The target is a DUF2533 family protein from Priestia.

Target sequence: MSVHKEISAHSKKQHELVRAFASLEARREQAIEAAVLLCKEGKPFSVDGINAVTAEINELSQKYTIIPGRKVVTEEMVKEYVARI

Starting nanobody (VHH), numbered sequentially along the chain: QVQLQESGGGLVQTGGSLRLSCKASGRTGSLYRMAWSRQAPGKQREFVASISGPFGTTYYSGSVKGRFTVSRDNAKETVYLQMNDLKPEDSAVYYCAATEDIRVRRNLDGFDYWGRGTQVTVSS

Here is the predicted structure of the unmutated complex.
Amino acid sequence: MSVHKEISAHSKKQHELVRAFASLEARREQAIEAAVLLCKEGKPFSVDGINAVTAEINELSQKYTIIPGRKVVTEEMVKEYVARI
Amino acid sequence: QVQLQESGGGLVQTGGSLRLSCKASGRTGSLYRMAWSRQAPGKQREFVASISGPFGTTYYSGSVKGRFTVSRDNAKETVYLQMNDLKPEDSAVYYCAATEDIRVRRNLDGFDYWGRGTQVTVSS
């Protein structure tokens, strides 16, 4: 395998990892949007769907240093945000 | 009513780094997301990066390819753009933007508040 091929394979892997992280970020944001909307309407909501994705991101972050970790989202964080808007 | 003020632009050589800052003032408590855009002469304004305040979710354009990092200091109501490995193609006026709409991620049409911009010039 040429040095050029090894460099290309490394770039492709890093690109795939960044795309996987971006997909997880979007999924987590969608779950946050859903929880915020329910909370704003005074309806029951859960953070479990958010934090399932948080855990997936943090598993990647433990394995790859270029992936930042994310905080667990609590019901109080959602309520505090909604109270401000 | 929100006011945005960018700072940190300037002249830098190819391969260099700059950090831009955007301070938000006014009724900032309802803001959800702040973003950076840029516009080079003769080109359309393009999305660069964004970050949500409460939950820290970030988005980046493909053109900045891991060279730029957006971050937020909630205590100072300030968003930063760390720009590394700068190229002449990064030369532009960089604008800070903000939205109250949780559904807006990277679409510039969804940002209602805009700063005046700061010039970044990358020399060869």

All structures and effects on binding described here are computational predictions rather than measurements.

## Step 1: G53K/T58A

Both substitutions lie in CDR2, where Gly53 has no lasting target contact and Thr58 hydrogen-bonds to the target's Glu25 and Arg70. Computed binding goes down. The variant cannot be placed reliably on the target; this starting pose may depend on the threonine hydroxyl, although the two effects are not separated.

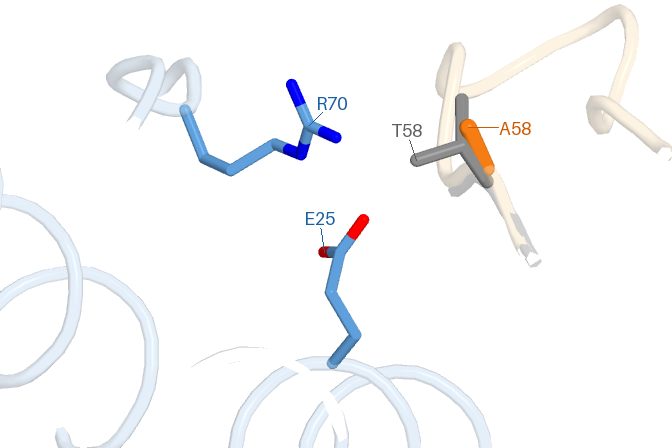
T58A overlaid on the earlier pose near target Glu25 and Arg70, with the old side chain gray, the new one orange and target residues blue. The close-ups each come from a single predicted structure, whose polar contacts are dashed; the discussion ignores those that don't recur across predictions.

## Step 2: S30L/Y59M

Ser30 in CDR1 grazes the target's Ile85, while Tyr59 in CDR2 rests against its Ala26. Predicted affinity is much lower, and no dependable binding mode emerges. Methionine lacks tyrosine's ring and hydroxyl, a plausible loss on this polar helix, but Leu30 could also contribute.

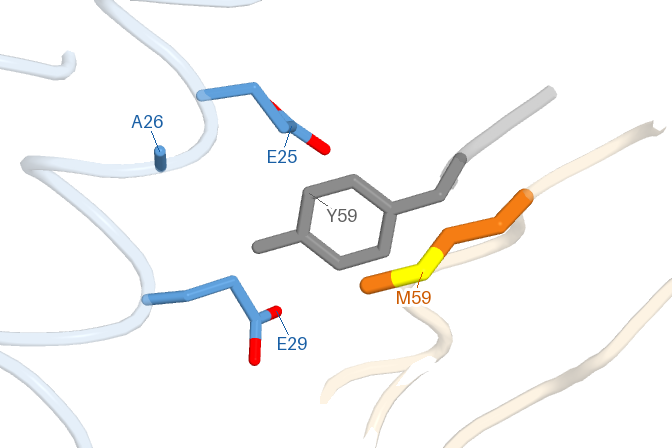
Y59M with target Glu25, Ala26 and Glu29.

## Step 3: G53K/V104T

Neither Gly53 nor the CDR3 residue Val104 touches the target consistently. Predicted binding is greatly improved, and this variant becomes the running best. Lys53 and Thr104 make no lasting contacts either, so direct interactions do not explain the gain. An effect on loop conformation is possible, as replacing glycine restricts the backbone.

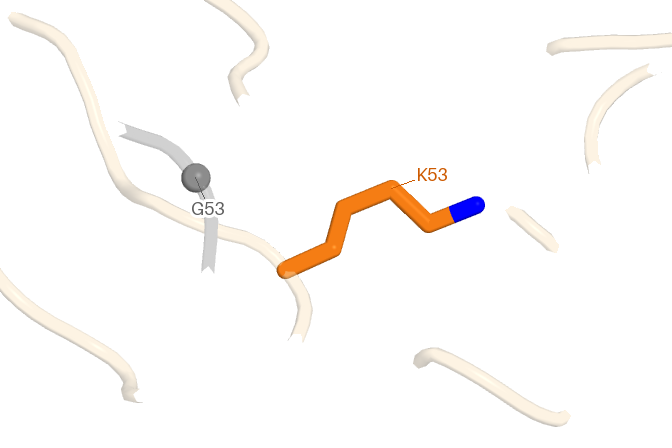
G53K, with no target residue near enough to be drawn.

## Step 4: T58A/R106Y

In the running best, Thr58 hydrogen-bonds to the target's Arg70 but no longer to Glu25, and Arg106 in CDR3 has no persistent contact. The pair is computed to be favorable and is carried forward. Ala58 bonds to Arg70 through its backbone, while Tyr106 stays unengaged. The threonine hydroxyl thus seems dispensable once Glu25 is no longer its partner, which may explain the contrast with step 1. The contacts do not reveal the source of the gain.

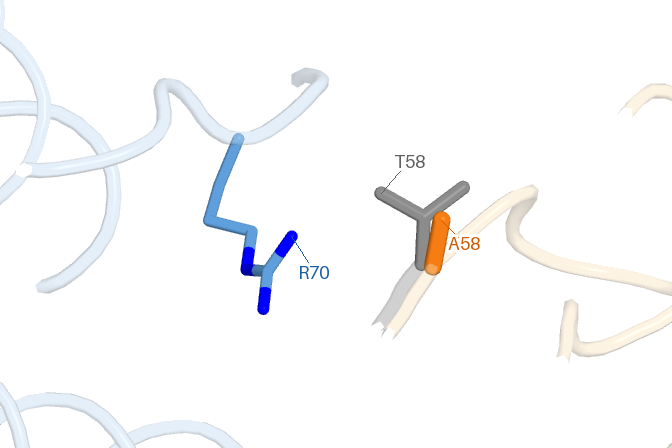
T58A with target Arg70.

## Step 5: Y59N/R103H

The binder's Tyr59 now lies against the target's Glu25 and hydrogen-bonds to both Glu25 and Glu29; Arg103 in CDR3 only brushes target Glu33. Computed binding goes down sharply, leaving the pose uncertain. Asparagine is probably too short to reproduce tyrosine's contacts, and histidine also gives up most of a positive charge near an acidic patch.

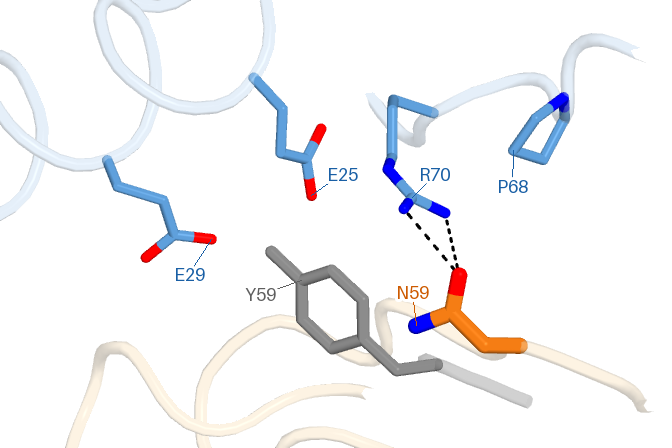
Y59N with target Glu25, Glu29, Pro68 and Arg70.

## Step 6: T57N/R105S

Thr57 in CDR2 hydrogen-bonds to the target's Arg28 and leans on Arg70, while Arg105 in CDR3 lies across target Glu29. Together the substitutions are predicted to be highly damaging. No trustworthy complex is obtained. Serine has neither the reach nor the charge of arginine, which may matter beside Glu29, though Asn57 could share responsibility.

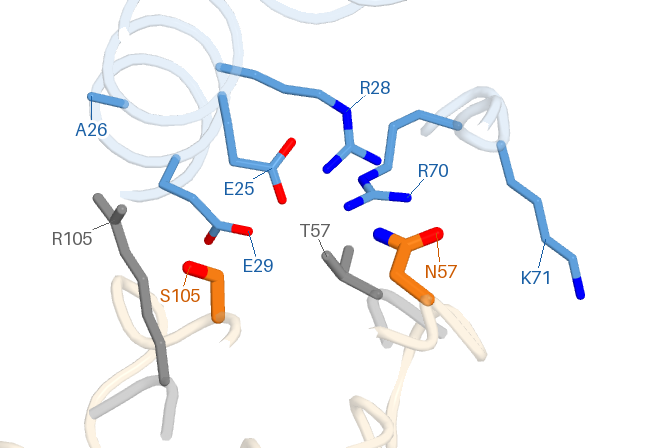
T57N/R105S with target Glu25, Ala26, Arg28, Glu29, Arg70 and Lys71.

## Step 7: F55P/T57L

Phe55 in CDR2 sits in a hydrophobic patch formed by the target's Ile32, Val36, Val73, Met77 and Val78, and Thr57 bonds to target Arg28. Predicted affinity is far lower, with no well-defined pose. Proline would leave much of the patch uncovered and constrain the loop, while leucine cannot accept a side-chain hydrogen bond from arginine. Either could account for the loss.

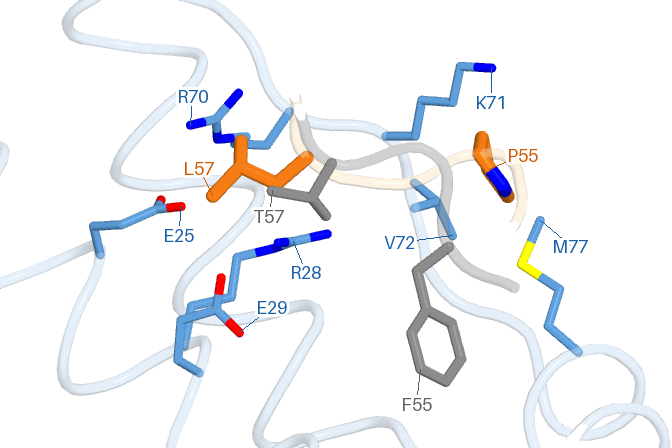
F55P/T57L overlaid on the earlier pose, with target Glu25, Arg28, Glu29, Arg70, Lys71, Val72 and Met77.

## Step 8: T57S/R105K

These conservative substitutions replace Thr57, beside the target's Arg28 and Arg70, and Arg105, against its Glu29. Predicted binding is strongly reduced. Yet Ser57 and Lys105 preserve their predecessors' contacts. What disappears is a hydrogen bond from the framework's Lys65 to the backbone of target Ile66, which hints at a small shift but hardly explains so large a decline.

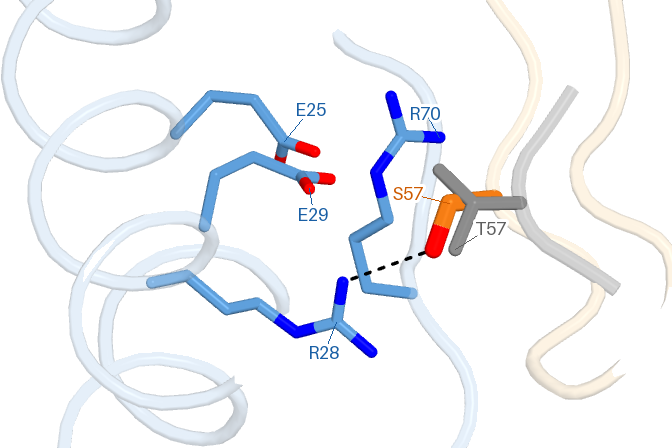
T57S with target Glu25, Arg28, Glu29 and Arg70.

## Step 9: S30K/T57D

Ser30 lightly touches the target's Arg84 and Ile85, and Thr57 contacts its Arg28 and Arg70. Predicted binding is essentially unchanged, so the running best is retained. Lys30 settles against Ile85, and Asp57 forms a salt bridge with Arg28 while staying against Arg70, as suits an acid between arginines.

Elsewhere, the binder's Arg105 gains a salt bridge to target Glu29, and Lys65 bonds to the backbone of target Thr65. Tyr59 picks up target Phe21 but loses its packing against Glu25 and its bond to Glu29, and Ile102 leaves target Val36. These gains and losses may cancel.

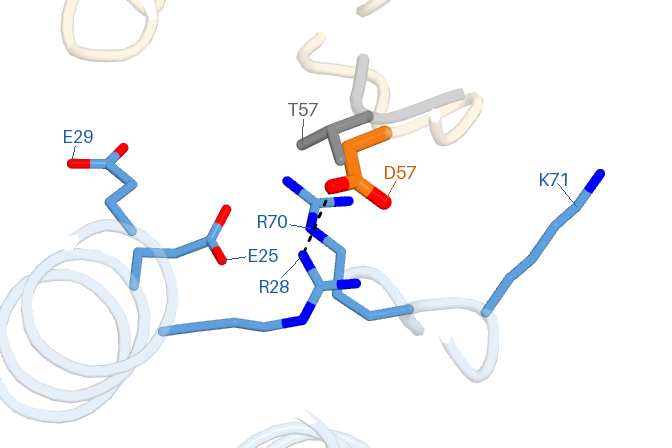
T57D with target Glu25, Arg28, Glu29, Arg70 and Lys71.

## Step 10: Y32W/A58D

Tyr32 in CDR1 rests against the target's Tyr81, and the backbone of Ala58 bonds to target Arg70. The combination is computed to be very unfavorable, and its placement is unreliable. Tryptophan may be too bulky beside Tyr81. Aspartate might seem a natural partner for Arg70, but the existing bond needs no side chain, and the acid could be repelled by target Glu25.

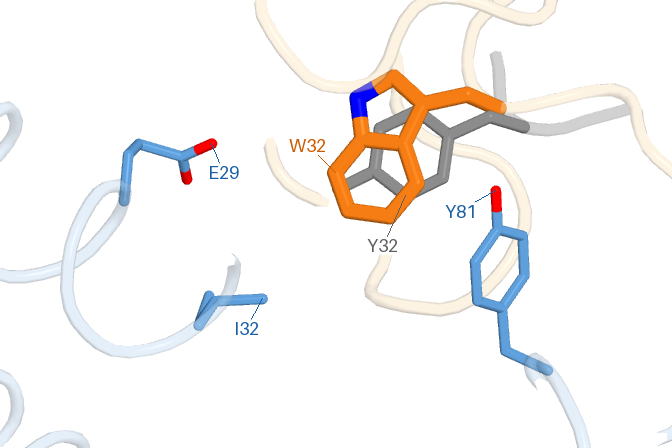
Y32W with target Glu29, Ile32 and Tyr81.

## Step 11: G29W/E100L

Both binder positions are peripheral: Gly29 in CDR1 skims the target's Arg84 and Ile85, and Glu100 in CDR3 skims its Tyr81. Computed binding falls steeply, and no convincing pose remains. Such faint contacts explain little, so the cause may lie in the loops themselves, for instance a backbone conformation that needs glycine.

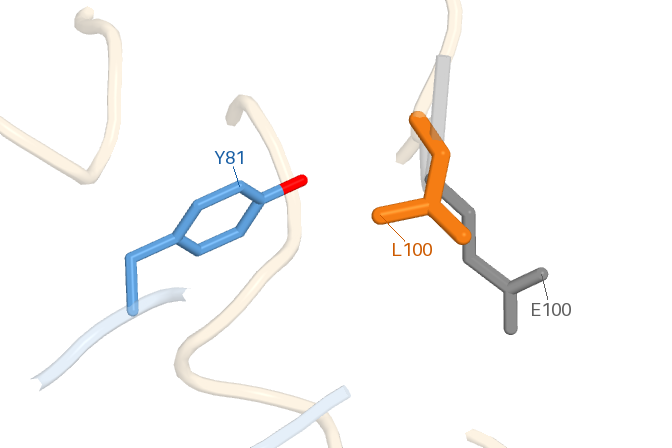
E100L overlaid on the earlier pose, with target Tyr81.

## Step 12: I102V/R103K

Ile102 in CDR3 contacts the target's Glu33 and Val36, while Arg103 just reaches Glu33. Predicted affinity is much lower despite the chemical similarity, and the complex is poorly defined. Valine may fall short of Val36, or lysine may replace arginine imperfectly; this pairing cannot distinguish the two.

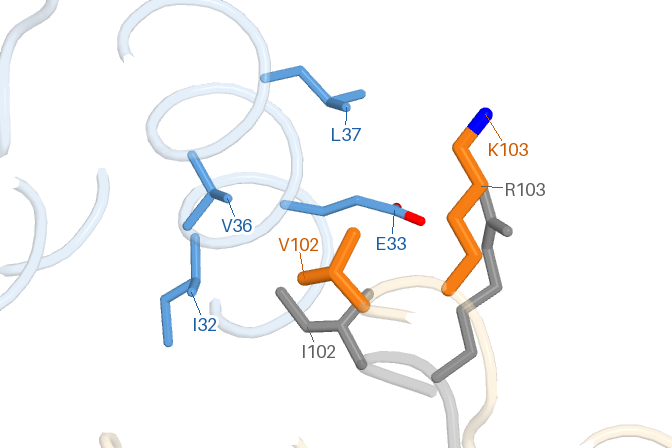
I102V/R103K with target Ile32, Glu33, Val36 and Leu37.

## Step 13: F55W/R105K

Phe55 occupies the target's hydrophobic patch, and Arg105 lies against its Glu29. The exchange is predicted to be severely damaging, with no credible docking arrangement. The larger indole may not fit where a phenyl ring does. However, R105K also features in the decline at step 8, so tryptophan cannot be blamed alone.

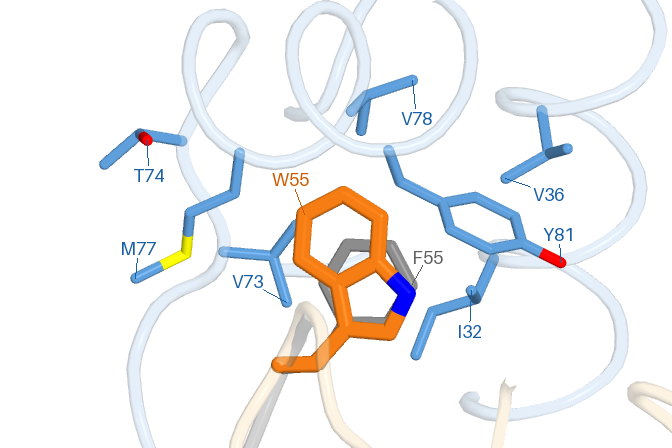
F55W overlaid on the earlier pose, with target Ile32, Val36, Val73, Thr74, Met77, Val78 and Tyr81.

## Step 14: G29S/P54Y

Gly29 lies at the fringe near the target's Arg84 and Ile85, while Pro54 in CDR2 nestles against its Tyr81. Predicted binding is greatly reduced, and the binder's position is unresolved. Proline probably supplies both a compact contact and the loop shape that presents Phe55, though losing Gly29 may again contribute.

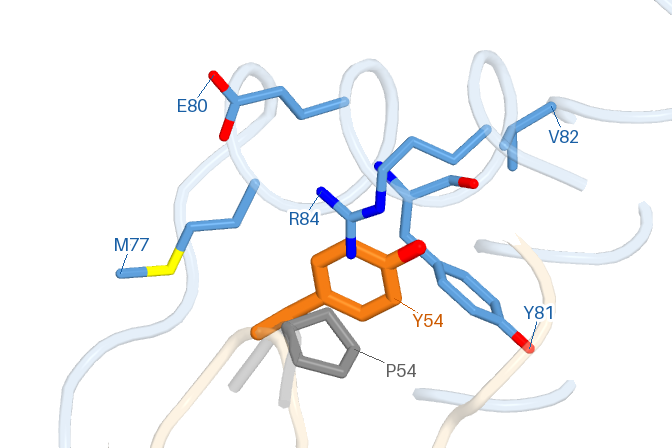
P54Y overlaid on the earlier pose, with target Met77, Glu80, Tyr81, Val82 and Arg84.

## Step 15: P54F/Y59D

Pro54 touches the target's Tyr81, and Tyr59 bonds to its Glu25 and Glu29. Computed binding goes down substantially, without a reliable pose. Phenylalanine may crowd Tyr81, and aspartate would bring a negative charge toward the glutamates in place of a hydrogen-bond donor.

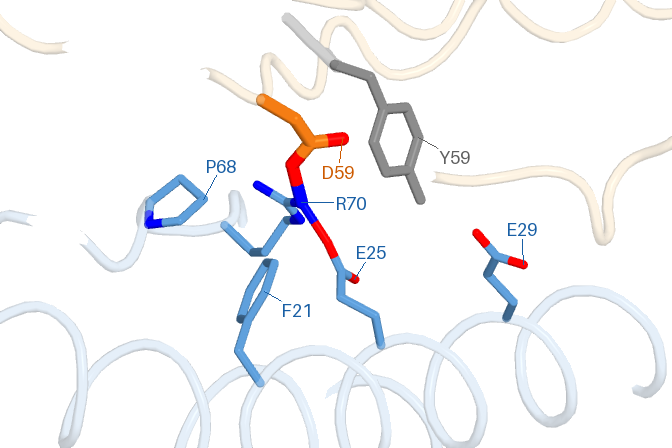
Y59D with target Phe21, Glu25, Glu29, Pro68 and Arg70.

## Step 16: T57N/R105K

Thr57 again starts from its contacts with the target's Arg28 and Arg70, and Arg105 from its contact with Glu29. Predicted affinity is far lower. Asn57 keeps the bond to Arg28 but moves against Glu25 and Glu29, bonding to the Glu25 backbone. Lys105 stays on Glu29 and adds a salt bridge to target Glu33.

The binder's Tyr32 and Arg33 also engage Glu29, and the Phe55 backbone bonds to Arg28, while Ala58 loses Arg70 and Tyr59 loses Glu25. This resembles the starting interface, suggesting a slide back toward a less favorable pose despite the new polar contacts.

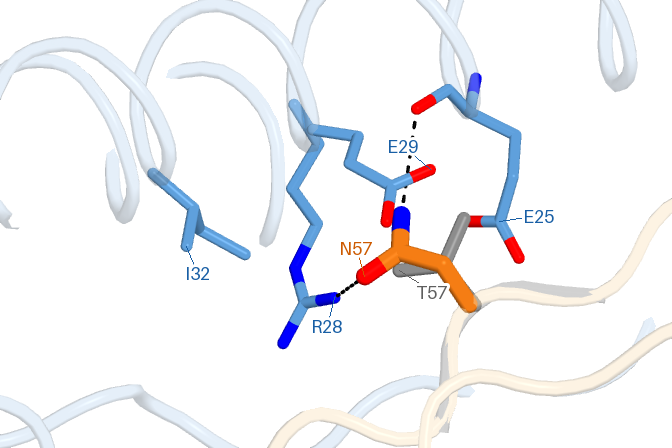
T57N with the old binder overlaid on the new pose, showing target Glu25, Arg28, Glu29 and Ile32.

## The resulting design

The best design overall is that of step 4, carrying G53K/T58A/V104T/R106Y. Its predicted binding is greatly improved over the start, and its interface is modelled with confidence.

Final sequence: QVQLQESGGGLVQTGGSLRLSCKASGRTGSLYRMAWSRQAPGKQREFVASISKPFGTAYYSGSVKGRFTVSRDNAKETVYLQMNDLKPEDSAVYYCAATEDIRTRYNLDGFDYWGRGTQVTVSS

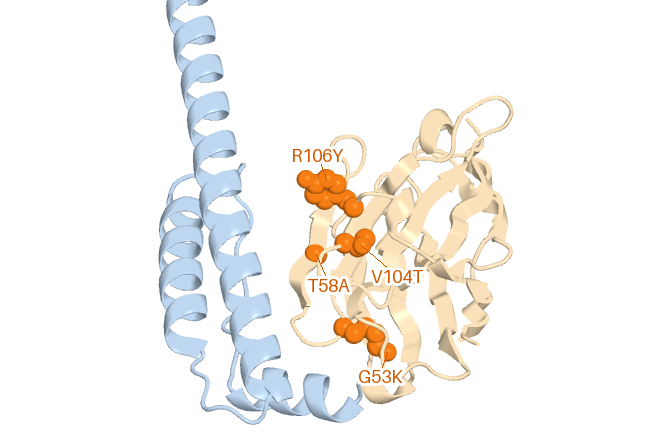
The final complex, with the target pale blue, the binder pale orange and side chains that differ from the start as orange spheres.

Because substitutions come in pairs, single-position preferences remain inferences. The predictions favor an interface centered on CDR2: Phe55 fills the target's patch of Ile32, Val36, Val73, Met77 and Val78, while compact Pro54 and aromatic Tyr32 meet target Tyr81. Position 57 suits a small hydrogen-bond acceptor facing target Arg28, namely threonine or possibly aspartate, and position 58 needs little more than its backbone to engage target Arg70.

Along the target's acidic helix face, the predictions favor the long, donor-bearing Tyr59 at Glu25 and Glu29, Arg105 at Glu29, and hydrophobic Ile102 at Glu33 and Val36. Framework Lys65 bonds to the target's Ile66 backbone, whereas Arg72 sits near the like charge of target Lys71, an untested liability. Lys53, Thor104 and Tyr106 accompany the computed gains without lasting target contacts.

The predictions argue against larger rings at binder positions 32, 54 and 55, shorter side chains at 59 and 102, and replacing Gly29, Arg103 or Arg105. Even conservative exchanges and added salt bridges can accompany lower predicted affinity, so the arrangement already formed by CDR2 appears the feature most worth preserving.